# Design review: a nanobody against a TusA family sulfurtransferase

The target was a sulfurtransferase TusA family protein from Hyphomicrobiales, possibly a single domain of it.

Target sequence: MSANEETIYLLDMKGLRCPIPVARTRKAVRKLPSGTQIRVECTDPLADIDIPHMVNTDGHQLLDKGAIDGVRWYLIRLS

Starting nanobody, numbered sequentially rather than by an antibody scheme: EVQVVESGGGLVQPGGSLRLSCAASGFPAYLRVIDIAWYRQAPGNQHERVAIIDIYGGTDYRDSVKGRFTISRDNAKNTGYLQMNSLKSEDTAVYYCATLALDLRNLHLLYLYWGQGTQVTVSS

Here is the predicted structure of the unmutated complex.
């Protein structure tokens, strides 16, 4: 019954500051197939601007985002 | 085989309460459940996240449920709970539990497991 499973690649950018989270995310994405789901985790407050902007500029889809105790996360489907 | 099973849904009058349970089982030793979340979907609406709790007990809630819903978890049982108080007609939806597991053999991999849903109906 519970066969609903999705694989997500975790990109840990906690502790890194602008522009490093975007730069490293772009580098990692080049190695991943179209349609892959990734989760980017950040602590830099600027990530709430920078990550969605990269997603839009690079043609990906932002599926969800959130924050718990200063850790921001972004779930993205790669084009 | 990993299984996620929701329970506790039902029919309730406005102002009432329900407690949902999410029993997650069948995880091999190399998978660690890190997040438990509740999503809901009403007919004609998009799927929305209602609440999330991490392995350390940190939480985040959708604005429309803050103060009325409380998420909790029992890490020993891999079970999550959603206490739903002061229910309103707009809370009517199918509620889905999602569990996010980290692969301890490959810390770049997460697996998201979904249950089949439990119906919550708030109607006078």
């Amino acid at each position: 019954m519970s066969a609903n499973e999705e694989t997500i690649y975790l990109l840990d950018m906690k502790g890194l500051r602008c522009p490093i989270p975007v730069a490293r995310t772009r580098k990692a994405v080049r190695k991943l197939p179209s349609g892959t789901q990734i989760r980017v985790e950040c602590t830099d407050p600027l990530a709430d601007i920078d990550i969605p902007h990269m997603v839009n500029t690079d043609g990906h889809q932002l599926l969800d985002k959130g924050a718990i105790d200063g850790v921001r996360w972004y779930l993205i489907r790669l084009s | 085989e990993v299984q996620v099973v929701e329970s506790g849904g039902g029919l309730v009058q406005p102002g009432g309460s329900l407690r949902l349970s999410c029993a997650a089982s069948g995880f091999p030793a190399y998978l660690r459940v890190i997040d438990i979340a509740w999503y809901r979907q009403a007919p004609g609406n998009q799927h929305e996240r209602v609440a999330i709790i991490d392995i350390y007990g940190g939480t985040d809630y959708r604005d429309s449920v803050k103060g009325r819903f409380t998420i909790s978890r029992d890490n020993a049982k891999n079970t999550g709970y959603l206490q739903m108080n002061s229910l309103k007609s707009e809370d009517t939806a199918v509620y889905y539990c999602a569990t996010l597991a980290l692969d301890l053999r490959n810390l770049h991999l997460l697996y998201l497991y979904w249950g089949q849903g439990t119906q919550v109906t708030v109607s006078s």

Every structure and every effect on binding described here was predicted by computation, and none was measured.

## L109Y

The predicted affinity with L109Y showed no real departure from the starting design, which remained the current lead. In the binder's CDR3, L109 had rested against target Y9. Tyrosine kept that contact and also reached target T7, while binder Q116 lost its packing against target M1. The ring's wider reach brought no net benefit.

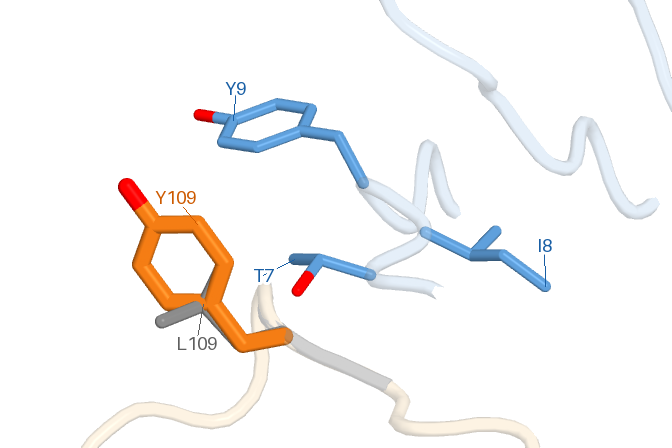
L109Y beside target T7, I8 and Y9, with the old side chain in gray, the new one in orange and target residues in blue. In every panel, a dashed line is a polar contact in that particular model; the text follows the consensus of the predictions, so the two can differ.

## D54F

D54F weakened predicted binding. In CDR2, binder D54 had lain against target I68, close to the like charge of target D69. Phenylalanine removed that pairing and kept the I68 contact, but elsewhere binder W114 traded its hydrogen bond to target E6 for packing against target E5 and E6. Relieving an apparent repulsion was not enough to help.

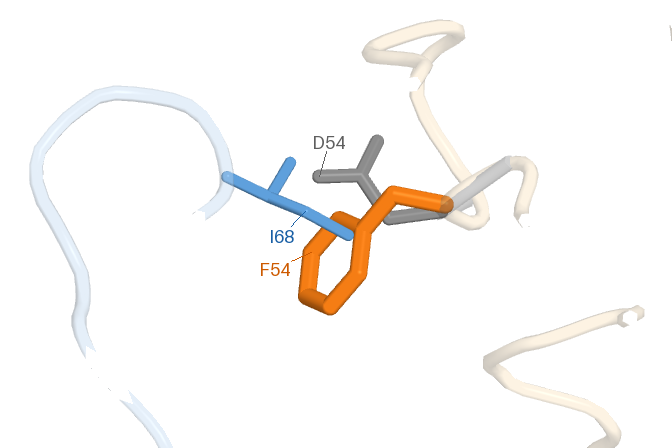
D54F next to target I68.

## Y113L

Y113L left the nanobody about as good a binder in the prediction, and it was not kept. Tyrosine and leucine at this CDR3 position both leaned on target E5, which suggested that the contact needed neither the ring nor its hydroxyl.

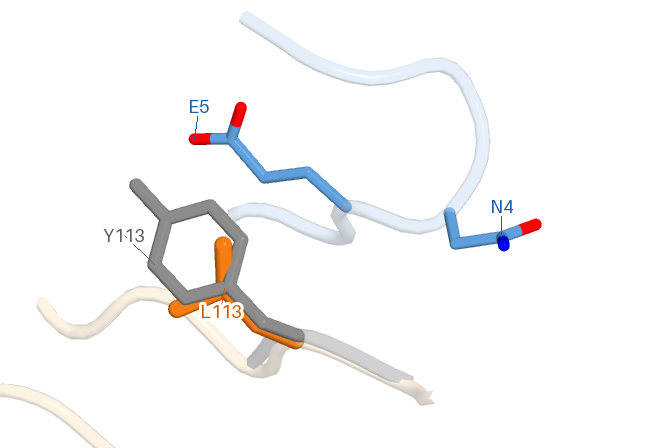
Y113L with target N4 and E5.

## Y111I

Carrying Y111I, the binder was expected to attach more firmly, and this variant became the current lead. The CDR3 tyrosine had touched target E5 and T7, whereas isoleucine touched only E5, and binder L109 took up the contact with T7. Binder D60 gained a hydrogen bond to the backbone of target A67. Binder W114 gained an extra backbone hydrogen bond to target N4 but lost its bond to target E6, and binder L112 came away from target I8.

Binder residues 108, 110 and 112 paired with the target's first strand through their backbones. A β-branched residue favors such an extended shape, which may explain why the smaller side chain did better.

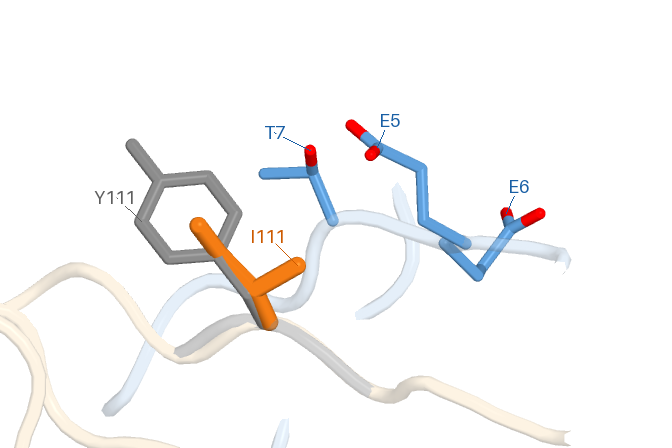
Y111I alongside target E5, E6 and T7.

## L112T

The model estimated that L112T diminished binding relative to the current lead. Threonine preserved this CDR3 position's backbone pairing with target E6. Just beyond it, however, binder W114 lost its extra hydrogen bond to target N4 and its contact with target E5, and binder G115 lost its bond to N4. The short polar side chain may have unsettled the end of the paired segment.

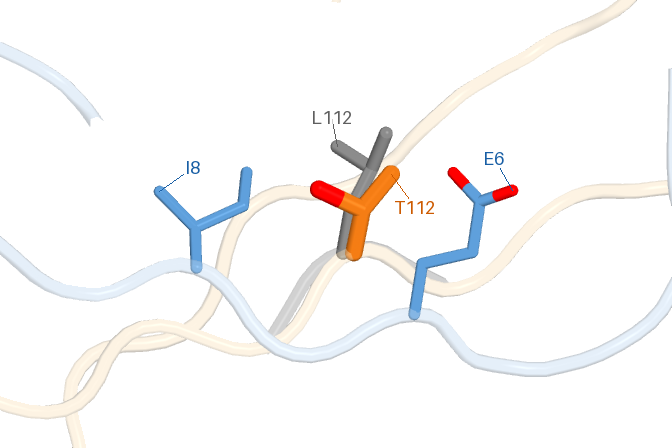
L112T facing target E6 and I8.

## L110F and L112H

Predicted affinity with L110F and L112H together declined from the current lead. Binder L110 had nestled among target I8, L10 and R39. Phenylalanine gave up the side-chain contact with I8, which histidine at 112 now touched, and both positions kept their backbone pairing. Binder H108 lost a hydrogen bond to the backbone of target L10, while binder Y39 gained one to target D64. The ring may have fitted the leucine site poorly, but neither edit was tried alone.

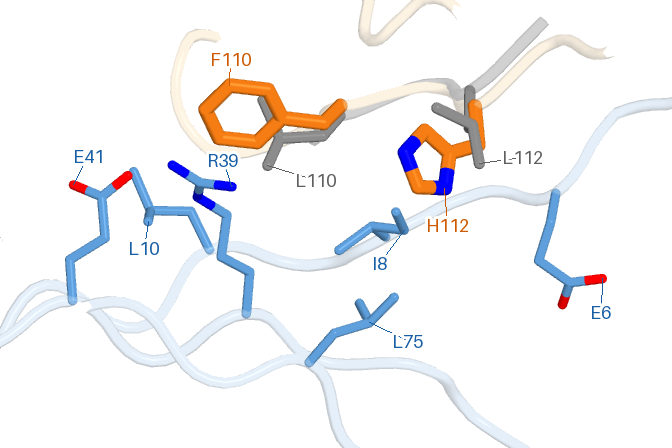
L110F and L112H among target E6, I8, L10, R39, E41 and L75.

## L107V

L107V had essentially no effect on modelled binding, so the current lead stood. Both leucine and valine at this CDR3 position only grazed target L10, so there was probably little to gain or lose by shortening the side chain.

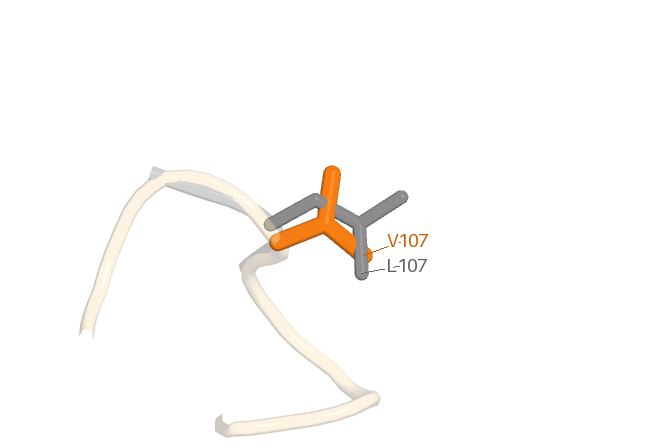
L107V, with no target residue near enough to be drawn.

## G58K

G58K left the nanobody a weaker predicted binder. The CDR2 glycine had sat at the fringe of target I68 and D69. Lysine reached D69 but formed no salt bridge despite its opposite charge. Binder D60 lost its hydrogen bond to target A67, although binder I52 gained contact with target I68 and binder E1 bonded to the backbone of target S2. The loop may have depended on glycine's small size or backbone freedom.

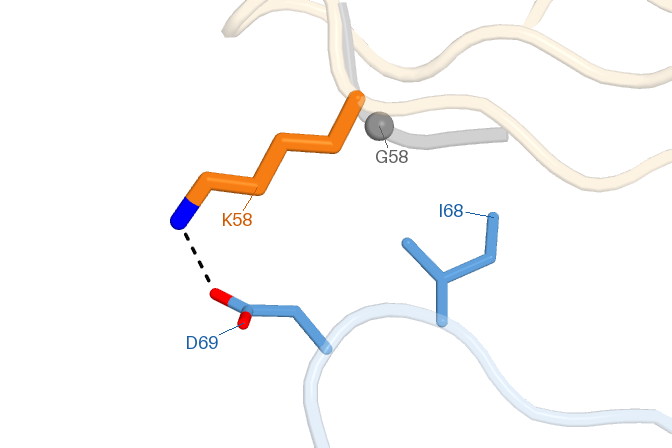
G58K near target I68 and D69.

## D54R

With D54R, the binder was expected to hold the target about as firmly as before, and the edit was not carried forward. Arginine stayed against target I68 and removed the like-charge pairing with target D69, only to approach the positive target R39. One repulsion had plausibly replaced another. Binder D60 also exchanged its hydrogen bond to target A67 for contact with I68.

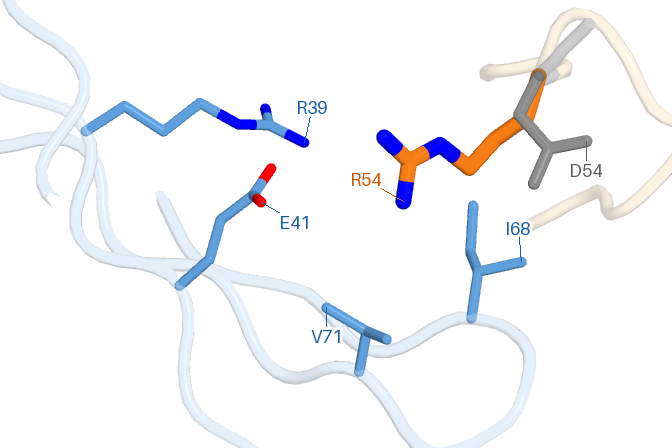
D54R amid target R39, E41, I68 and V71.

## L109M and L112V

By the model's estimate, L109M with L112V diminished binding. Methionine touched target T7 as leucine had, and valine kept the backbone pairing with target E6 while adding contact with target I8. Binder W114 regained its bond to E6, but W114 and G115 lost the same contacts with target N4 and E5 as in the L112T variant. That resemblance hinted at β-branching at 112, though the effects of the two edits could not be separated.

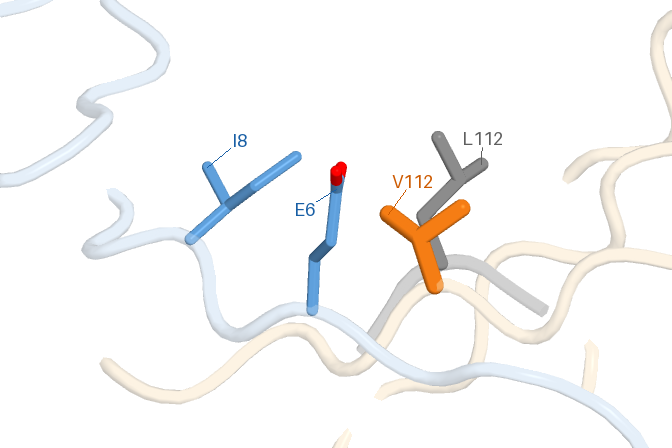
L112V beside target E6 and I8.

## L112I

For L112I, computed affinity fell below that of the current lead. Isoleucine retained the backbone bond with target E6 and reached target I8. Binder W114 again recovered its bond to E6 while losing its extra bond to target N4 and its contact with target E5, and binder Q3 left target M1. Because isoleucine matches leucine in size and is similarly hydrophobic, its branching next to the backbone was the likelier problem.

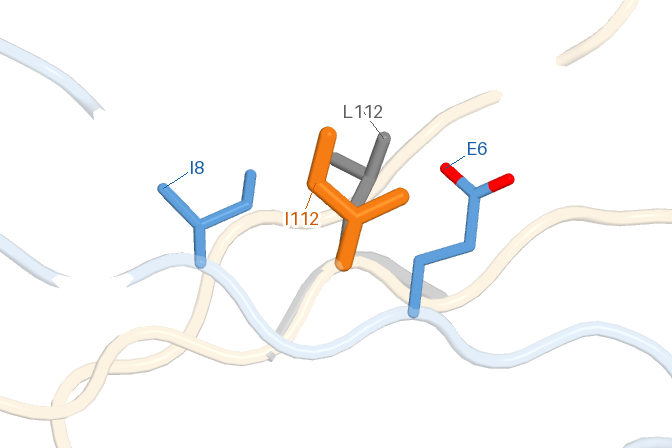
L112I with target E6 and I8.

## D54W and L109I

D54W combined with L109I weakened modelled binding. Both positions touched more of the target: tryptophan added target V71 to I68, and isoleucine added target Y9 to T7. Binder D60 lost its hydrogen bond to target A67, but that had also happened without penalty in the D54R variant. A poor fit for aromatic rings at 54 would agree with D54F, although L109I could also have contributed.

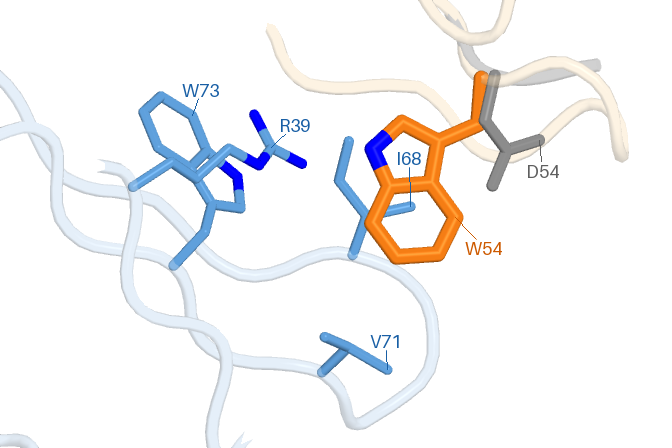
D54W among target R39, I68, V71 and W73.

## D54E

D54E made the nanobody a weaker binder in the prediction. Like aspartate, glutamate lay against target I68 and near the negative target D69, and the bond from binder D60 to target A67 disappeared. The longer side chain kept the unfavorable charge and found no new partner, but the contacts did not clearly explain the decline.

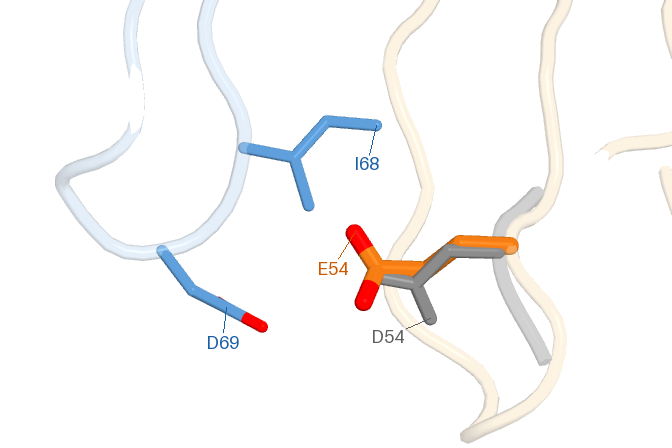
D54E next to target I68 and D69.

## L110D

Carrying L110D, the binder was predicted to attach far less firmly. The model could not place this variant on the target with confidence, so no new contacts could be read. Leucine had covered target I8, L10 and R39 from the middle of the paired CDR3 segment. Burying a short, charged side chain against that largely hydrophobic patch probably cost much more than any attraction to R39 could repay.

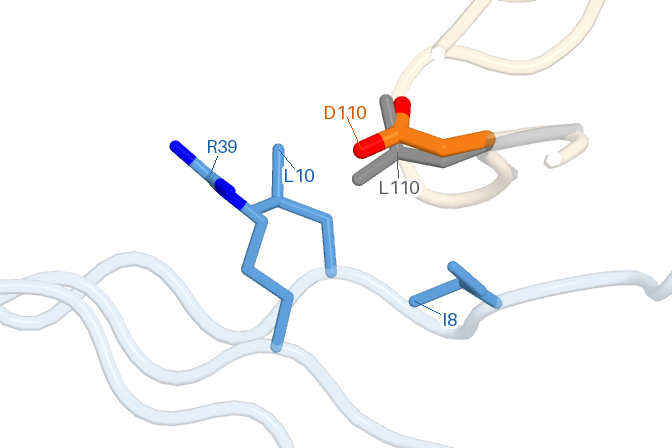
L110D shown with target I8, L10 and R39.

## G58I

The model estimated that G58I sharply diminished binding. Isoleucine pressed against target I68, which glycine had scarcely reached. Hydrogen bonds from binder D60 and H108 to the backbones of target A67 and L10, respectively, were lost, while binder Y39 gained one to target D64. Together with G58K, this suggested a loop that needed glycine and was especially strained by a bulky β-branched residue.

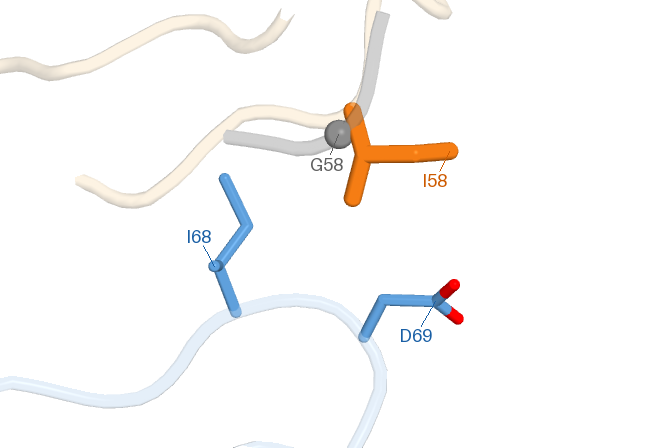
G58I beside target I68 and D69.

## T59L

Predicted affinity with T59L declined from the current lead. Threonine and leucine at this CDR2 position both made only glancing contact with target I68, and no other contacts changed. The interface therefore offered no explanation for the loss.

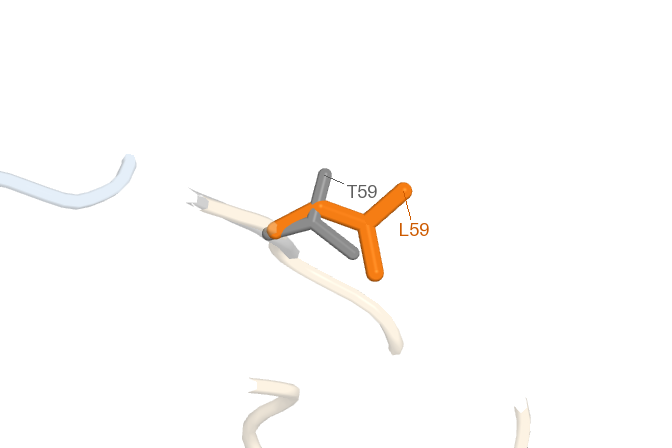
T59L, with no target residue within drawing distance.

## L112E

L112E weakened computed binding. The backbone pairing with target E6 survived, and no contacts were gained or lost. Placing an acid opposite the target's acidic E5 and E6 may have been unfavorable, though this was an inference from chemistry alone.

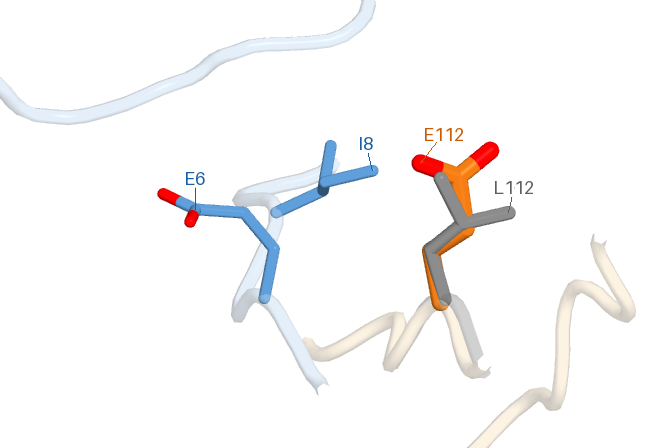
L112E opposite target E6 and I8.

## D35E

D35E left the nanobody a stronger predicted binder, and it joined Y111I in the current lead. In CDR1, binder D35 had already formed a salt bridge with target R39, and glutamate kept it. Binder I52 gained contact with target I68, and binder L112 settled against target E6 and I8. In exchange, binder D60 lost its bond to target A67, binder L109 left target T7, and binder W114 lost its extra bond to target N4. The added methylene may have let the salt bridge hold while neighboring surfaces seated more comfortably.

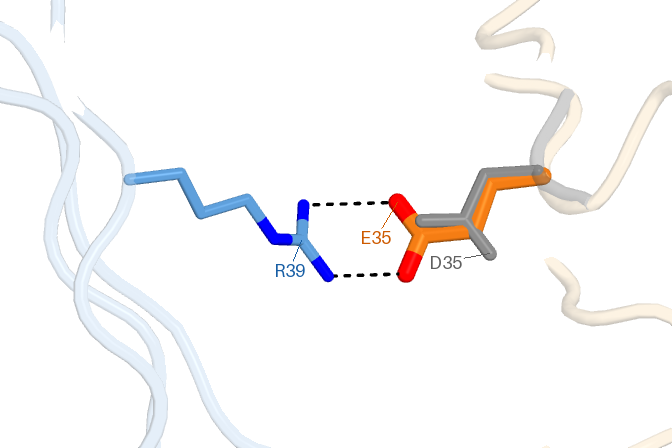
D35E facing target R39.

## D60L and L112R

Carrying D60L and L112R, the binder was expected to attach more firmly than the current lead, and both edits were kept. In CDR2, binder D60 had by then only skimmed target A67 and I68, whereas leucine made hydrophobic contact with I68. Arginine at 112 preserved the backbone pairing with target E6 and the contact with target I8, and added a salt bridge to E6. Binder L109 returned to target T7, and binder D54 came away from target I68.

Each edit suited its surroundings, with leucine meeting a nonpolar side chain and arginine offering both an aliphatic stem and a complementary charge. Neither was tried alone, so the gain belonged to the pair.

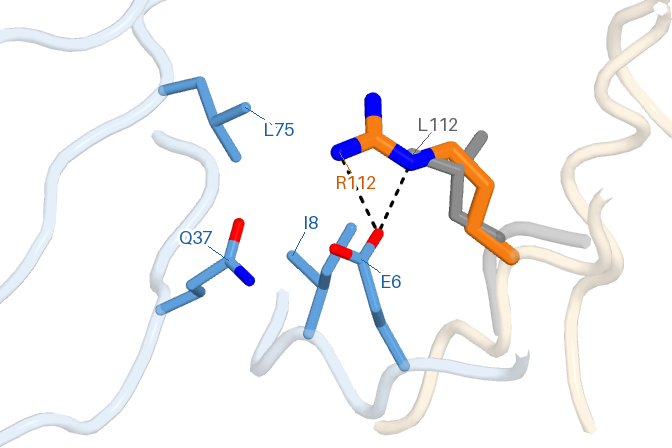
L112R among target E6, I8, Q37 and L75.

## The final design: D35E, D60L, Y111I and L112R

The best design overall carried these four edits. Its predicted binding was far better than that of the starting nanobody, and its interface was modelled with confidence.

Final sequence: EVQVVESGGGLVQPGGSLRLSCAASGFPAYLRVIEIAWYRQAPGNQHERVAIIDIYGGTLYRDSVKGRFTISRDNAKNTGYLQMNSLKSEDTAVYYCATLALDLRNLHLLIRYWGQGTQVTVSS

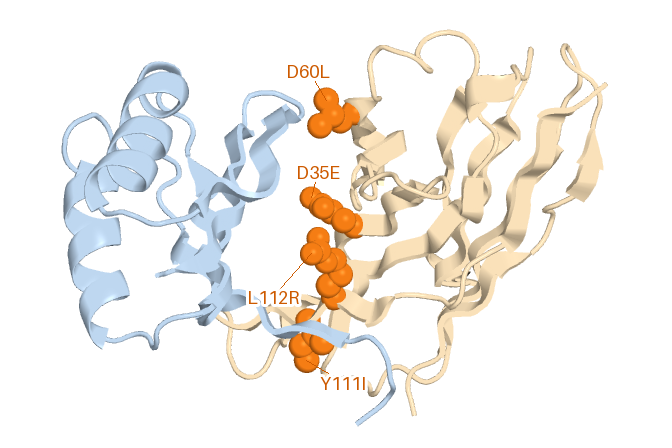
The whole final complex, with the target in pale blue, the binder in pale orange and the side chains that differ from the start as orange spheres.

## What the predictions favored for this target

The predictions favored an extended segment running along the target's N-terminal strand, with binder H108, L110, R112 and framework W114 pairing through their backbones with target L10, I8, E6 and N4, respectively. Leucine was the best residue tried at binder position 110, where it covered target I8, L10 and R39. Isoleucine was preferred to tyrosine at 111, perhaps for its backbone preference. Position 112 did best with leucine or, alongside D60L, with an arginine that bridged to target E6.

Beside that strand, the favored design matched charges and covered nonpolar side chains. Binder position 35 bridged to target R39, and glutamate served better there than aspartate. Binder R49, which was never edited, formed a salt bridge with target D64, bonded to the backbone of target K65 and joined binder I52 against target W73. Binder L60 lay on target I68.

The predictions argued most strongly against aspartate at binder position 110 and isoleucine in place of G58. They also disfavored lysine at 58, leucine at 59, β-branched or acidic residues at 112, and phenylalanine or glutamate at 54, where no replacement beat aspartate despite its nearness to target D69. The single edits at binder positions 107, 109 and 113 made little difference, and simply touching more of the target was no reliable route to better predicted binding.